The starting design was an antibody Fv set against a ferroxidase from Chlorophyta, its heavy and light chain loops gathered around two stretches of the target. All structures and binding outcomes here were computed, not measured.

Target: MESVSEKMEAYVEENDVEGGDVEYSQGVLTVRLGPKGTFVVNKQTPNRQIWLSSPVSGPFRFDFASGRWVYHRDGRDLVRQLEEEVGGLVGAPLRLD

Starting design: VH: QVQLQQSGAELVKPGASVKLSCKASGYTFTTLSMQWVKQRPGQGLEWIGEIVPRLGTTNYNQKFKGKATLTVDTSSSTAYMQLSSLTSEDSAVYYCANLSQDIAYWGQGTTLTVSS VL: DVVMTQTPLSLPVSLGDQASISCRSSQSSVLPNGSVTYHWYLQKPGQSPKLLIYKLSNRASGVPDRFSGSGSGTDFTLKISRVEAEDLGVYFCSQLDFDTITFGGGTKLEIK

Predicted complex (target, then binder):
Amino acid sequence: MESVSEKMEAYVEENDVEGGDVEYSQGVLTVRLGPKGTFVVNKQTPNRQIWLSSPVSGPFRFDFASGRWVYHRDGRDLVRQLEEEVGGLVGAPLRLD
Amino acid sequence: QVQLQQSGAELVKPGASVKLSCKASGYTFTTLSMQWVKQRPGQGLEWIGEIVPRLGTTNYNQKFKGKATLTVDTSSSTAYMQLSSLTSEDSAVYYCANLSQDIAYWGQGTTLTVSS
Amino acid sequence: DVVMTQTPLSLPVSLGDQASISCRSSQSSVLPNGSVTYHWYLQKPGQSPKLLIYKLSNRASGVPDRFSGSGSGTDFTLKISRVEAEDLGVYFCSQLDFDTITFGGGTKLEIK
Repeated sequence: MESVSEKMEAYVEENDVEGGDVEYSQGVLTVRLGPKGTFVVNKQTPNRQIWLSSPVSGPFRFDFASGRWVYHRDGRDLVRQLEEEVGGLVGAPLRLD
Repeated sequence: QVQLQQSGAELVKPGASVKLSCKASGYTFTTLSMQWVKQRPGQGLEWIGEIVPRLGTTNYNQKFKGKATLTVDTSSSTAYMQLSSLTSEDSAVYYCANLSQDIAYWGQGTTLTVSS
Repeated sequence: DVVMTQTPLSLPVSLGDQASISCRSSQSSVLPNGSVTYHWYLQKPGQSPKLLIYKLSNRASGVPDRFSGSGSGTDFTLKISRVEAEDLGVYFCSQLDFDTITFGGGTKLEIK
């Protein structure tokens, strides 16, 4: 998710997030928000999945369905989940799409 | 309103198999995974496994591999659990459930008694 | 395998008392933050479990504010500030990870 990485980098920089850092390497996006926590988004290409470790709501395995990444247990959307939780922790709106 | 309606009580002999059902209503069946949970009398809850109805994929507690088989029929919005080679240790209440980070819908439970 | 250890196994109380139930996960502390989350359930006699607390500290819909959850790492606690008769039953903690769900052994909250 290079587009997500670029938007996340800009967001963290624009809001001057304490301890903020965004790294994207080999399908792994790491979003560090200092004392607020670290999100890890890991692309699982062989399985066509994305795994999220959220410091707010824990683990997610997302499957690709109809142009969206959906959580296998309850159908929630990856992008919306990130926007809500990262935006909530930073205190500023985040748009990733 | 989400409802999970489970099949009625079963009395079976050791060595047999049984197939328990869980009919879902009040939501789009393919959007929530179905979990199965065992509770022996006076004891705690044991997670058996889950099935993702959209894909038919399953994930089992290692303890129940070979014992439990999970399937779905999406046309009837029904999940099934087959238990094989029954022993007295399989006598329990079995629940179907939709469980996630902030969702928990439980069926009413099915009592299985394995007796000679 | 992950083991969820609840203490105490039985908790006798008088109505109006504060109650505290602890849960510990055997999950290694070296696991990445956010690779698990924790819930609490209440099972009243003859009923299915009901969600009480999700994601460590969030009350489920309809759950009174006398219930609170807290914790850090692999140790977490459910507190009831003023026990009422409707609170009696068996409390289960639960861990949710990427692949599995694990339940604790239960704590029976009962009248002295």

Binder residues carry H: or L: and are numbered sequentially along each chain, without an antibody numbering scheme; target residues have no prefix. The heavy chain held the loop from H72 to R76: H:E50 formed a salt bridge with R73, and H:S100 hydrogen-bonded to D74. From the light chain, L:F98 lay against W51, L52, P59 and F60, and L:D99 paired with R61. Each design was compared with the reference, the best so far.

## Design 1

H:L99K with H:S100K ranked far lower than the start. H:L99 had only grazed R73, while H:S100 had bonded to D74; the variant had no reliable pose. Lysine might seem a natural partner for aspartate, but these long, charged side chains may not have fitted in CDR-H3.

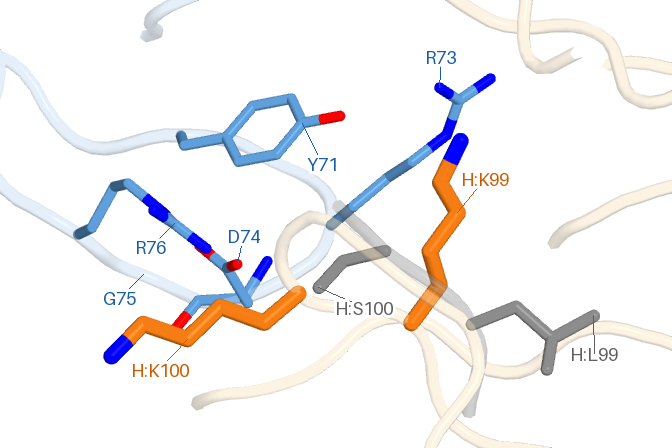
H:L99K and H:S100K laid onto the earlier pose near R73 and D74, with old side chains gray, new ones orange and target residues blue. In every panel, a dashed line is a polar contact in that particular model; some don't hold up in repeat predictions, and the text doesn't count them.

## Design 2

H:L32R was predicted to improve binding and became the reference. Like leucine, this CDR-H1 arginine packed against D74. Neighboring H:S33 gained a backbone hydrogen bond with H72, and L:L31 reached S53. Positive charge may have suited the acidic D74, although no salt bridge appeared.

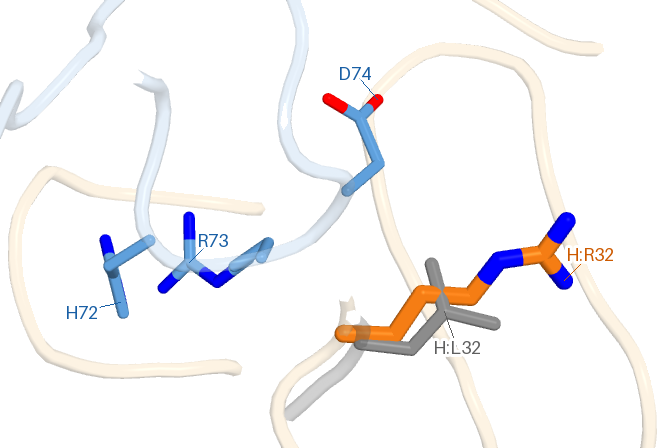
H:L32R beside H72, R73 and D74.

## Design 3

H:R32Y with L:N33Q ranked higher, and both were kept. Tyrosine still rested on D74, suggesting that positive charge was dispensable there. In CDR-L1, glutamine retained asparagine's hydrogen bond to the T38 backbone, lost that to S53, and packed on P55. L:T37 and L:L96 settled against P59, while the previous design's added contacts disappeared. Neither change can take sole credit.

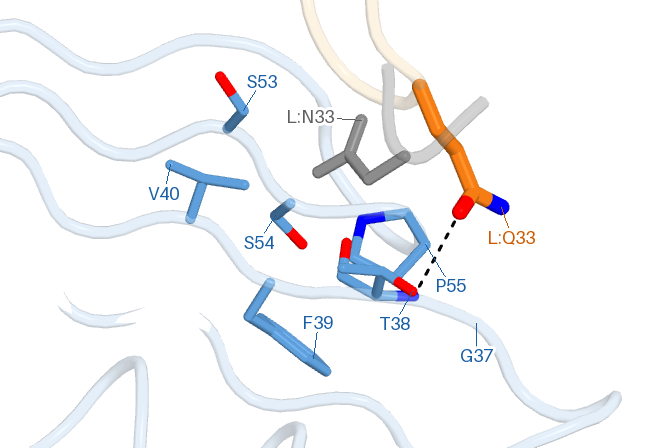
L:N33Q near T38, S53 and P55.

## Design 4

With H:N59D and H:D102W, predicted affinity was higher, and this became the reference. In CDR-H2, position 59 went from brushing R61 to forming a salt bridge with it. In CDR-H3, aspartate had paired with R76 but sat near the like-charged D74. Tryptophan instead covered S57, F60 and R76, displacing H:Q101's packing on the first two. Added surface, relieved repulsion and the new charge pair could all have contributed.

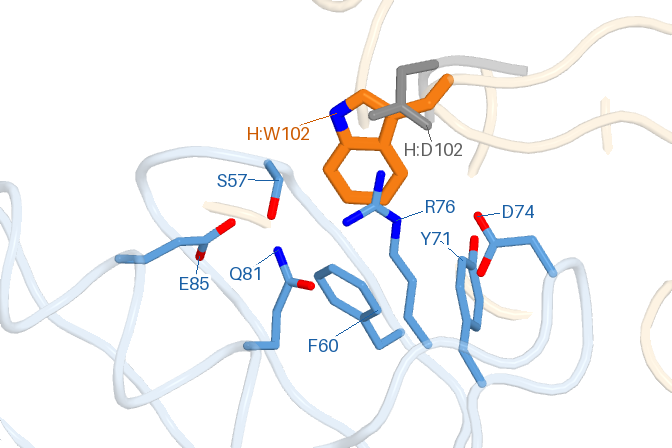
H:D102W among S57, F60, D74 and R76.

## Design 5

H:S33G ranked about level, leaving the reference in place. Glycine preserved the hydrogen bonds to H72 and R73, which ran backbone to backbone and needed no side chain. L:D99 lost its hold on W51 and R61, perhaps offset by new light chain packing on P59 and R73.

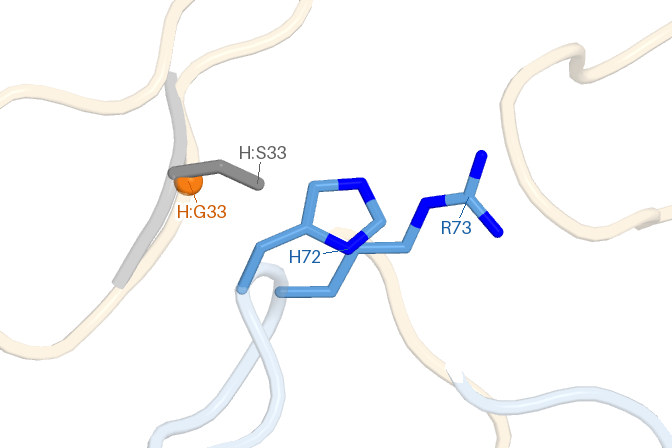
H:S33G next to H72 and R73.

## Design 6

H:I103Y was predicted to impair binding severely. Tyrosine kept isoleucine's packing on D74 and added a hydrogen bond to the R73 backbone. However, H:S100 lost D74, and H:S33 lost its bond to H72. The larger ring probably disturbed its neighbors, costing more than its new bond was worth.

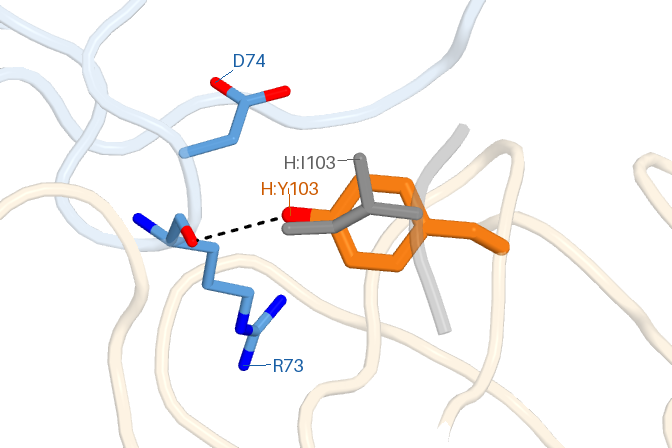
H:I103Y beside R73 and D74.

## Design 7

H:S33I made the binder much less likely to bind, by the model. Isoleucine added packing on H72 and R73, but the backbone bond to H72 disappeared. Since glycine had been tolerated, the branched side chain plausibly obstructed the close approach of the two backbones.

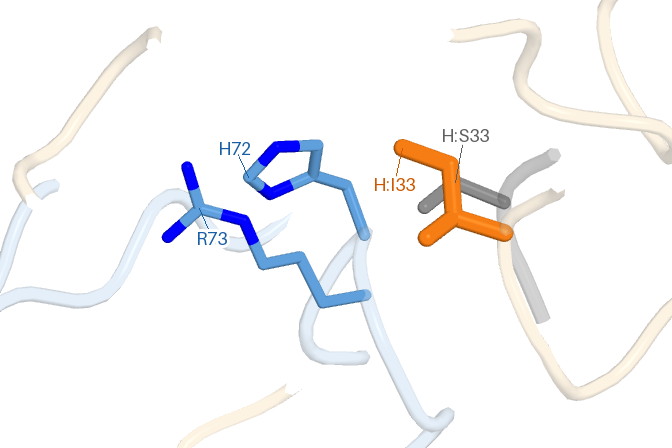
H:S33I against H72 and R73.

## Design 8

H:V52S with H:S100F ranked far lower and yielded no dependable pose. Valine had packed on H72, and H:S100 had bonded to D74. The pair shrank a hydrophobic support and replaced a small hydrogen-bond donor with a bulky ring; either could have been responsible.

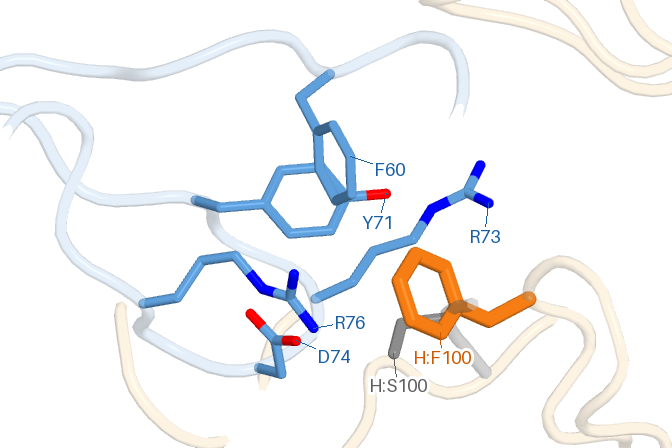
H:S100F near Y71, R73 and D74.

## Design 9

For H:Y32L with L:L96R, predicted affinity fell sharply. Leucine, the original residue at H:32, still packed on D74. In CDR-L3, L:L96 had rested on P59 and R73, but arginine scarcely reached either, and L:T100 lost its backbone bond to R73. Positive charge beside R73 was a plausible culprit, though it was not tested alone.

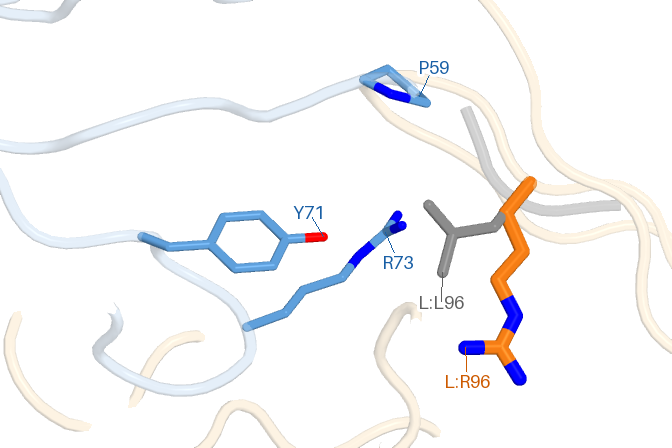
L:L96R near P59, Y71 and R73.

## Design 10

H:L99Y with L:T37D was predicted to impair binding greatly, and no trustworthy pose emerged. H:L99 had been only lightly in touch with R73, and L:T37 with S57, G58 and P59. Such faint contacts do not explain the loss; these residues may have supported the binder's own loops.

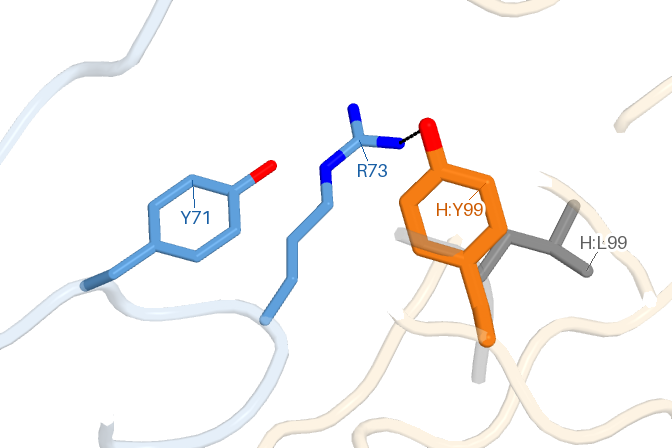
H:L99Y near Y71 and R73.

## Design 11

H:S100T with H:I103P ranked far lower, with no convincing placement on the target. Both original residues had touched D74. Threonine keeps a hydroxyl but adds a branch, while proline removes a backbone NH and restricts the chain, so either might have reshaped CDR-H3.

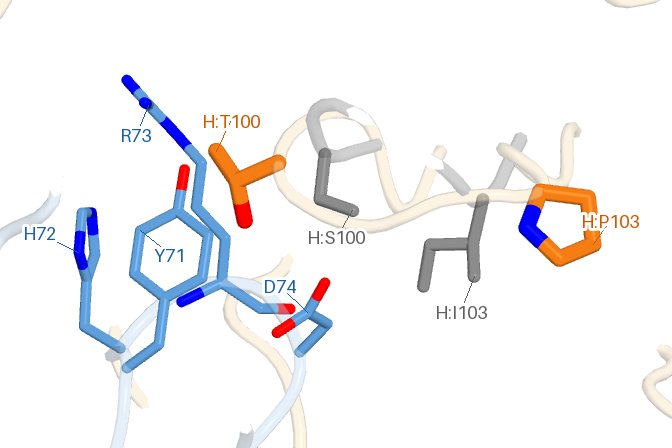
H:S100T and H:I103P laid onto the earlier pose near R73 and D74.

## Design 12

L:S35L left predicted affinity essentially unchanged and was not kept. Serine had just skimmed P59, and leucine made no consistent target contact, as expected at the rim of an interface. Elsewhere, L:L31 gained packing on S53 and G58, while L:D99 let go of W51 and R61.

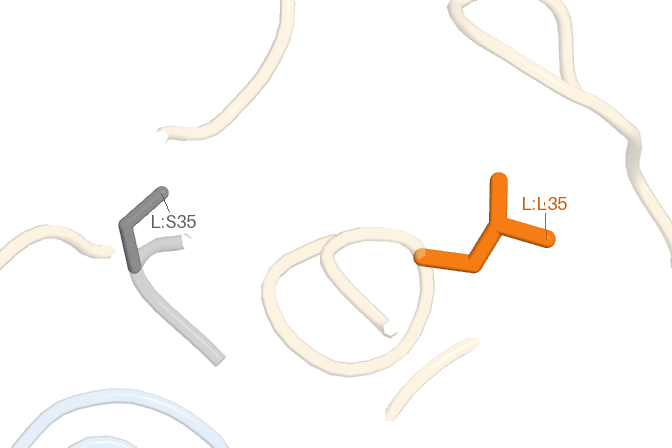
L:S35L, with the old binder laid onto the new pose and no target residue near enough to draw.

## Design 13

H:S33A with H:E50T was far less likely to bind, by the model, and its pose was uncertain. H:S33 had contributed backbone bonds that even glycine could make. H:E50 had used its carboxylate to hold H72 and R73, so the shorter, neutral threonine was the likelier cause.

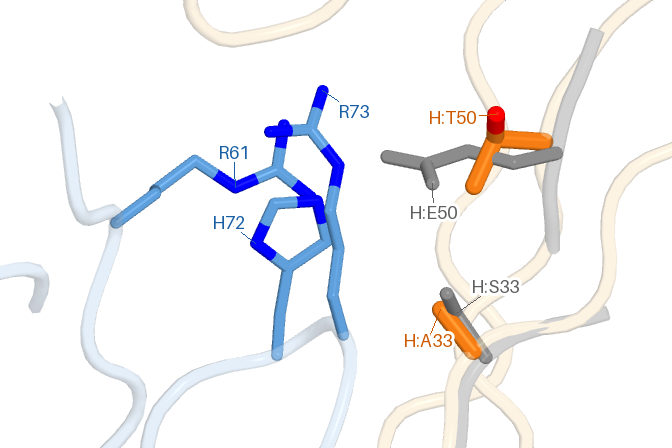
H:S33A and H:E50T laid onto the earlier pose near R61, H72 and R73.

## Design 14

L:S35F with L:D97F ranked much lower and found no reliable pose. L:S35 had hardly met P59, whereas L:D97 had made a backbone hydrogen bond to R73. Because L:35 had accepted leucine, suspicion fell more on L:97, where a ring could have distorted CDR-L3.

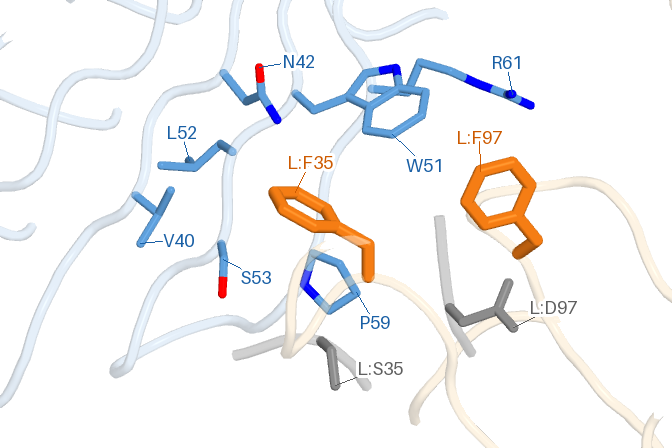
L:S35F and L:D97F near W51, P59 and R61.

## Design 15

With H:W102E and L:V36A, predicted affinity was lower. Glutamate gave up tryptophan's packing on S57, F60 and R76 and recreated the starting arrangement: a salt bridge to R76 with a like charge near D74. Alanine lost only a faint touch on G58. This supported a preference for the aromatic at H:102, without isolating it.

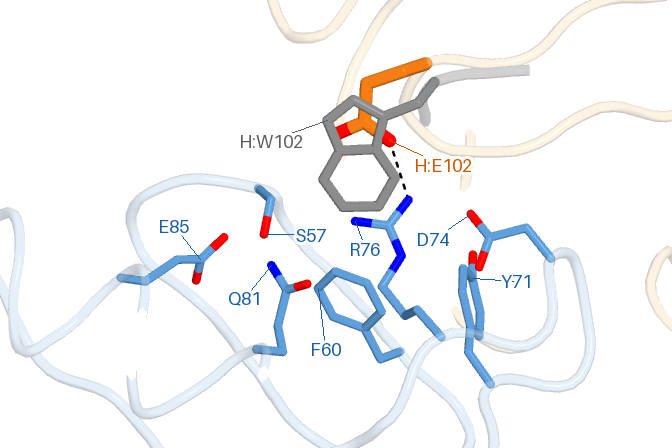
H:W102E among S57, F60, D74 and R76.

## Design 16

L:K55R with L:D99E ranked about the same, so the reference stood. In CDR-L2, arginine kept lysine's packing on S57 and added a hydrogen bond to the V56 backbone. Glutamate, like aspartate, touched W51 and paired with R61. Preserving both charges apparently preserved the fit.

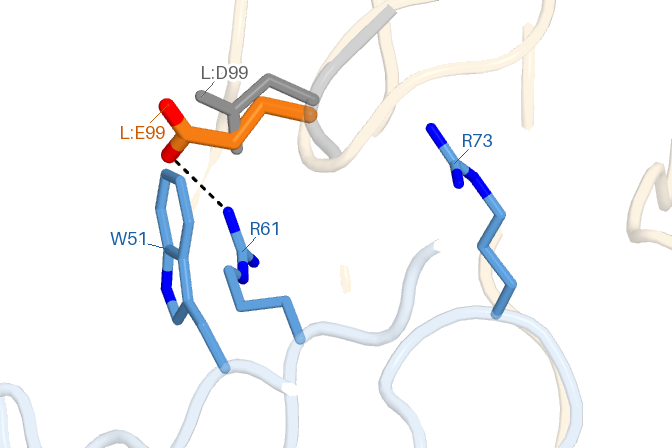
L:D99E near W51, R61 and R73.

## Design 17

H:S33Q with L:F98S was predicted to impair binding heavily. Glutamine hydrogen-bonded to H72 and packed on H72 and R73, but the backbone bond to H72 vanished, as did H:E50's bond to it. Serine traded phenylalanine's packing on W51, L52, P59 and F60 for a backbone bond to R61. Crowding at one site and lost hydrophobic cover at the other probably both hurt.

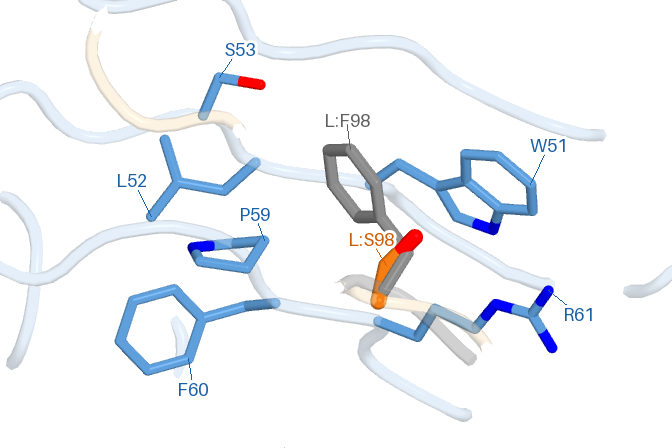
L:F98S beside W51, L52, P59 and F60.

## The best design and what the target favors

Design 4 was the best overall and ranked far higher than the start, with a confidently predicted interface. It carried H:L32Y, H:N59D, H:D102W and L:N33Q.

Final design: VH: QVQLQQSGAELVKPGASVKLSCKASGYTFTTYSMQWVKQRPGQGLEWIGEIVPRLGTTDYNQKFKGKATLTVDTSSSTAYMQLSSLTSEDSAVYYCANLSQWIAYWGQGTTLTVSS VL: DVVMTQTPLSLPVSLGDQASISCRSSQSSVLPQGSVTYHWYLQKPGQSPKLLIYKLSNRASGVPDRFSGSGSGTDFTLKISRVEAEDLGVYFCSQLDFDTITFGGGTKLEIK

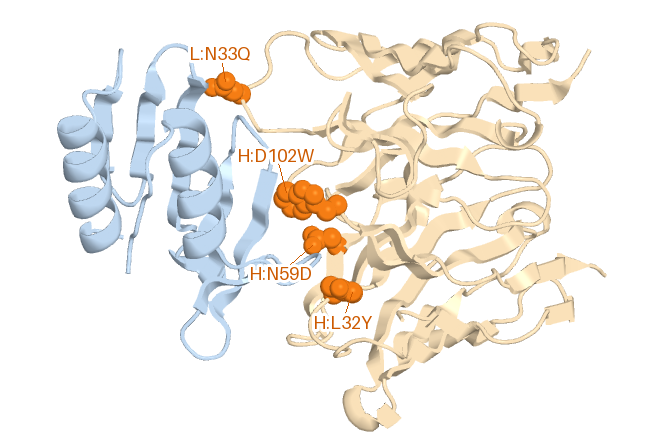
The whole final complex, with the target pale blue, the binder pale orange and side chains that differ from the start as orange spheres.

The predictions favored a close fit around H72, R73 and D74: serine or glycine at H:33 for backbone pairing, glutamate at H:50 facing H72 and R73, and compact residues at H:100 and H:103, namely serine and isoleucine. They favored aromatics at H:32 against D74, at H:102 across S57, F60 and R76, and at L:98 over W51, L52, P59 and F60. The best design also set acids at H:59 and L:99 against R61, leucine at L:96 against P59 and R73, and glutamine at L:33 against T38 and P55. Many of these preferences rest on paired changes and remain inferences.

The predictions argued most directly against added bulk at H:33 and H:103. Less directly, they discouraged replacing H:L99, H:S100 or L:D97, removing the acid facing R73, putting a positive charge at L:96, or returning an acid to H:102. An extra hydrogen bond was not rewarded when it came at the expense of the existing fit.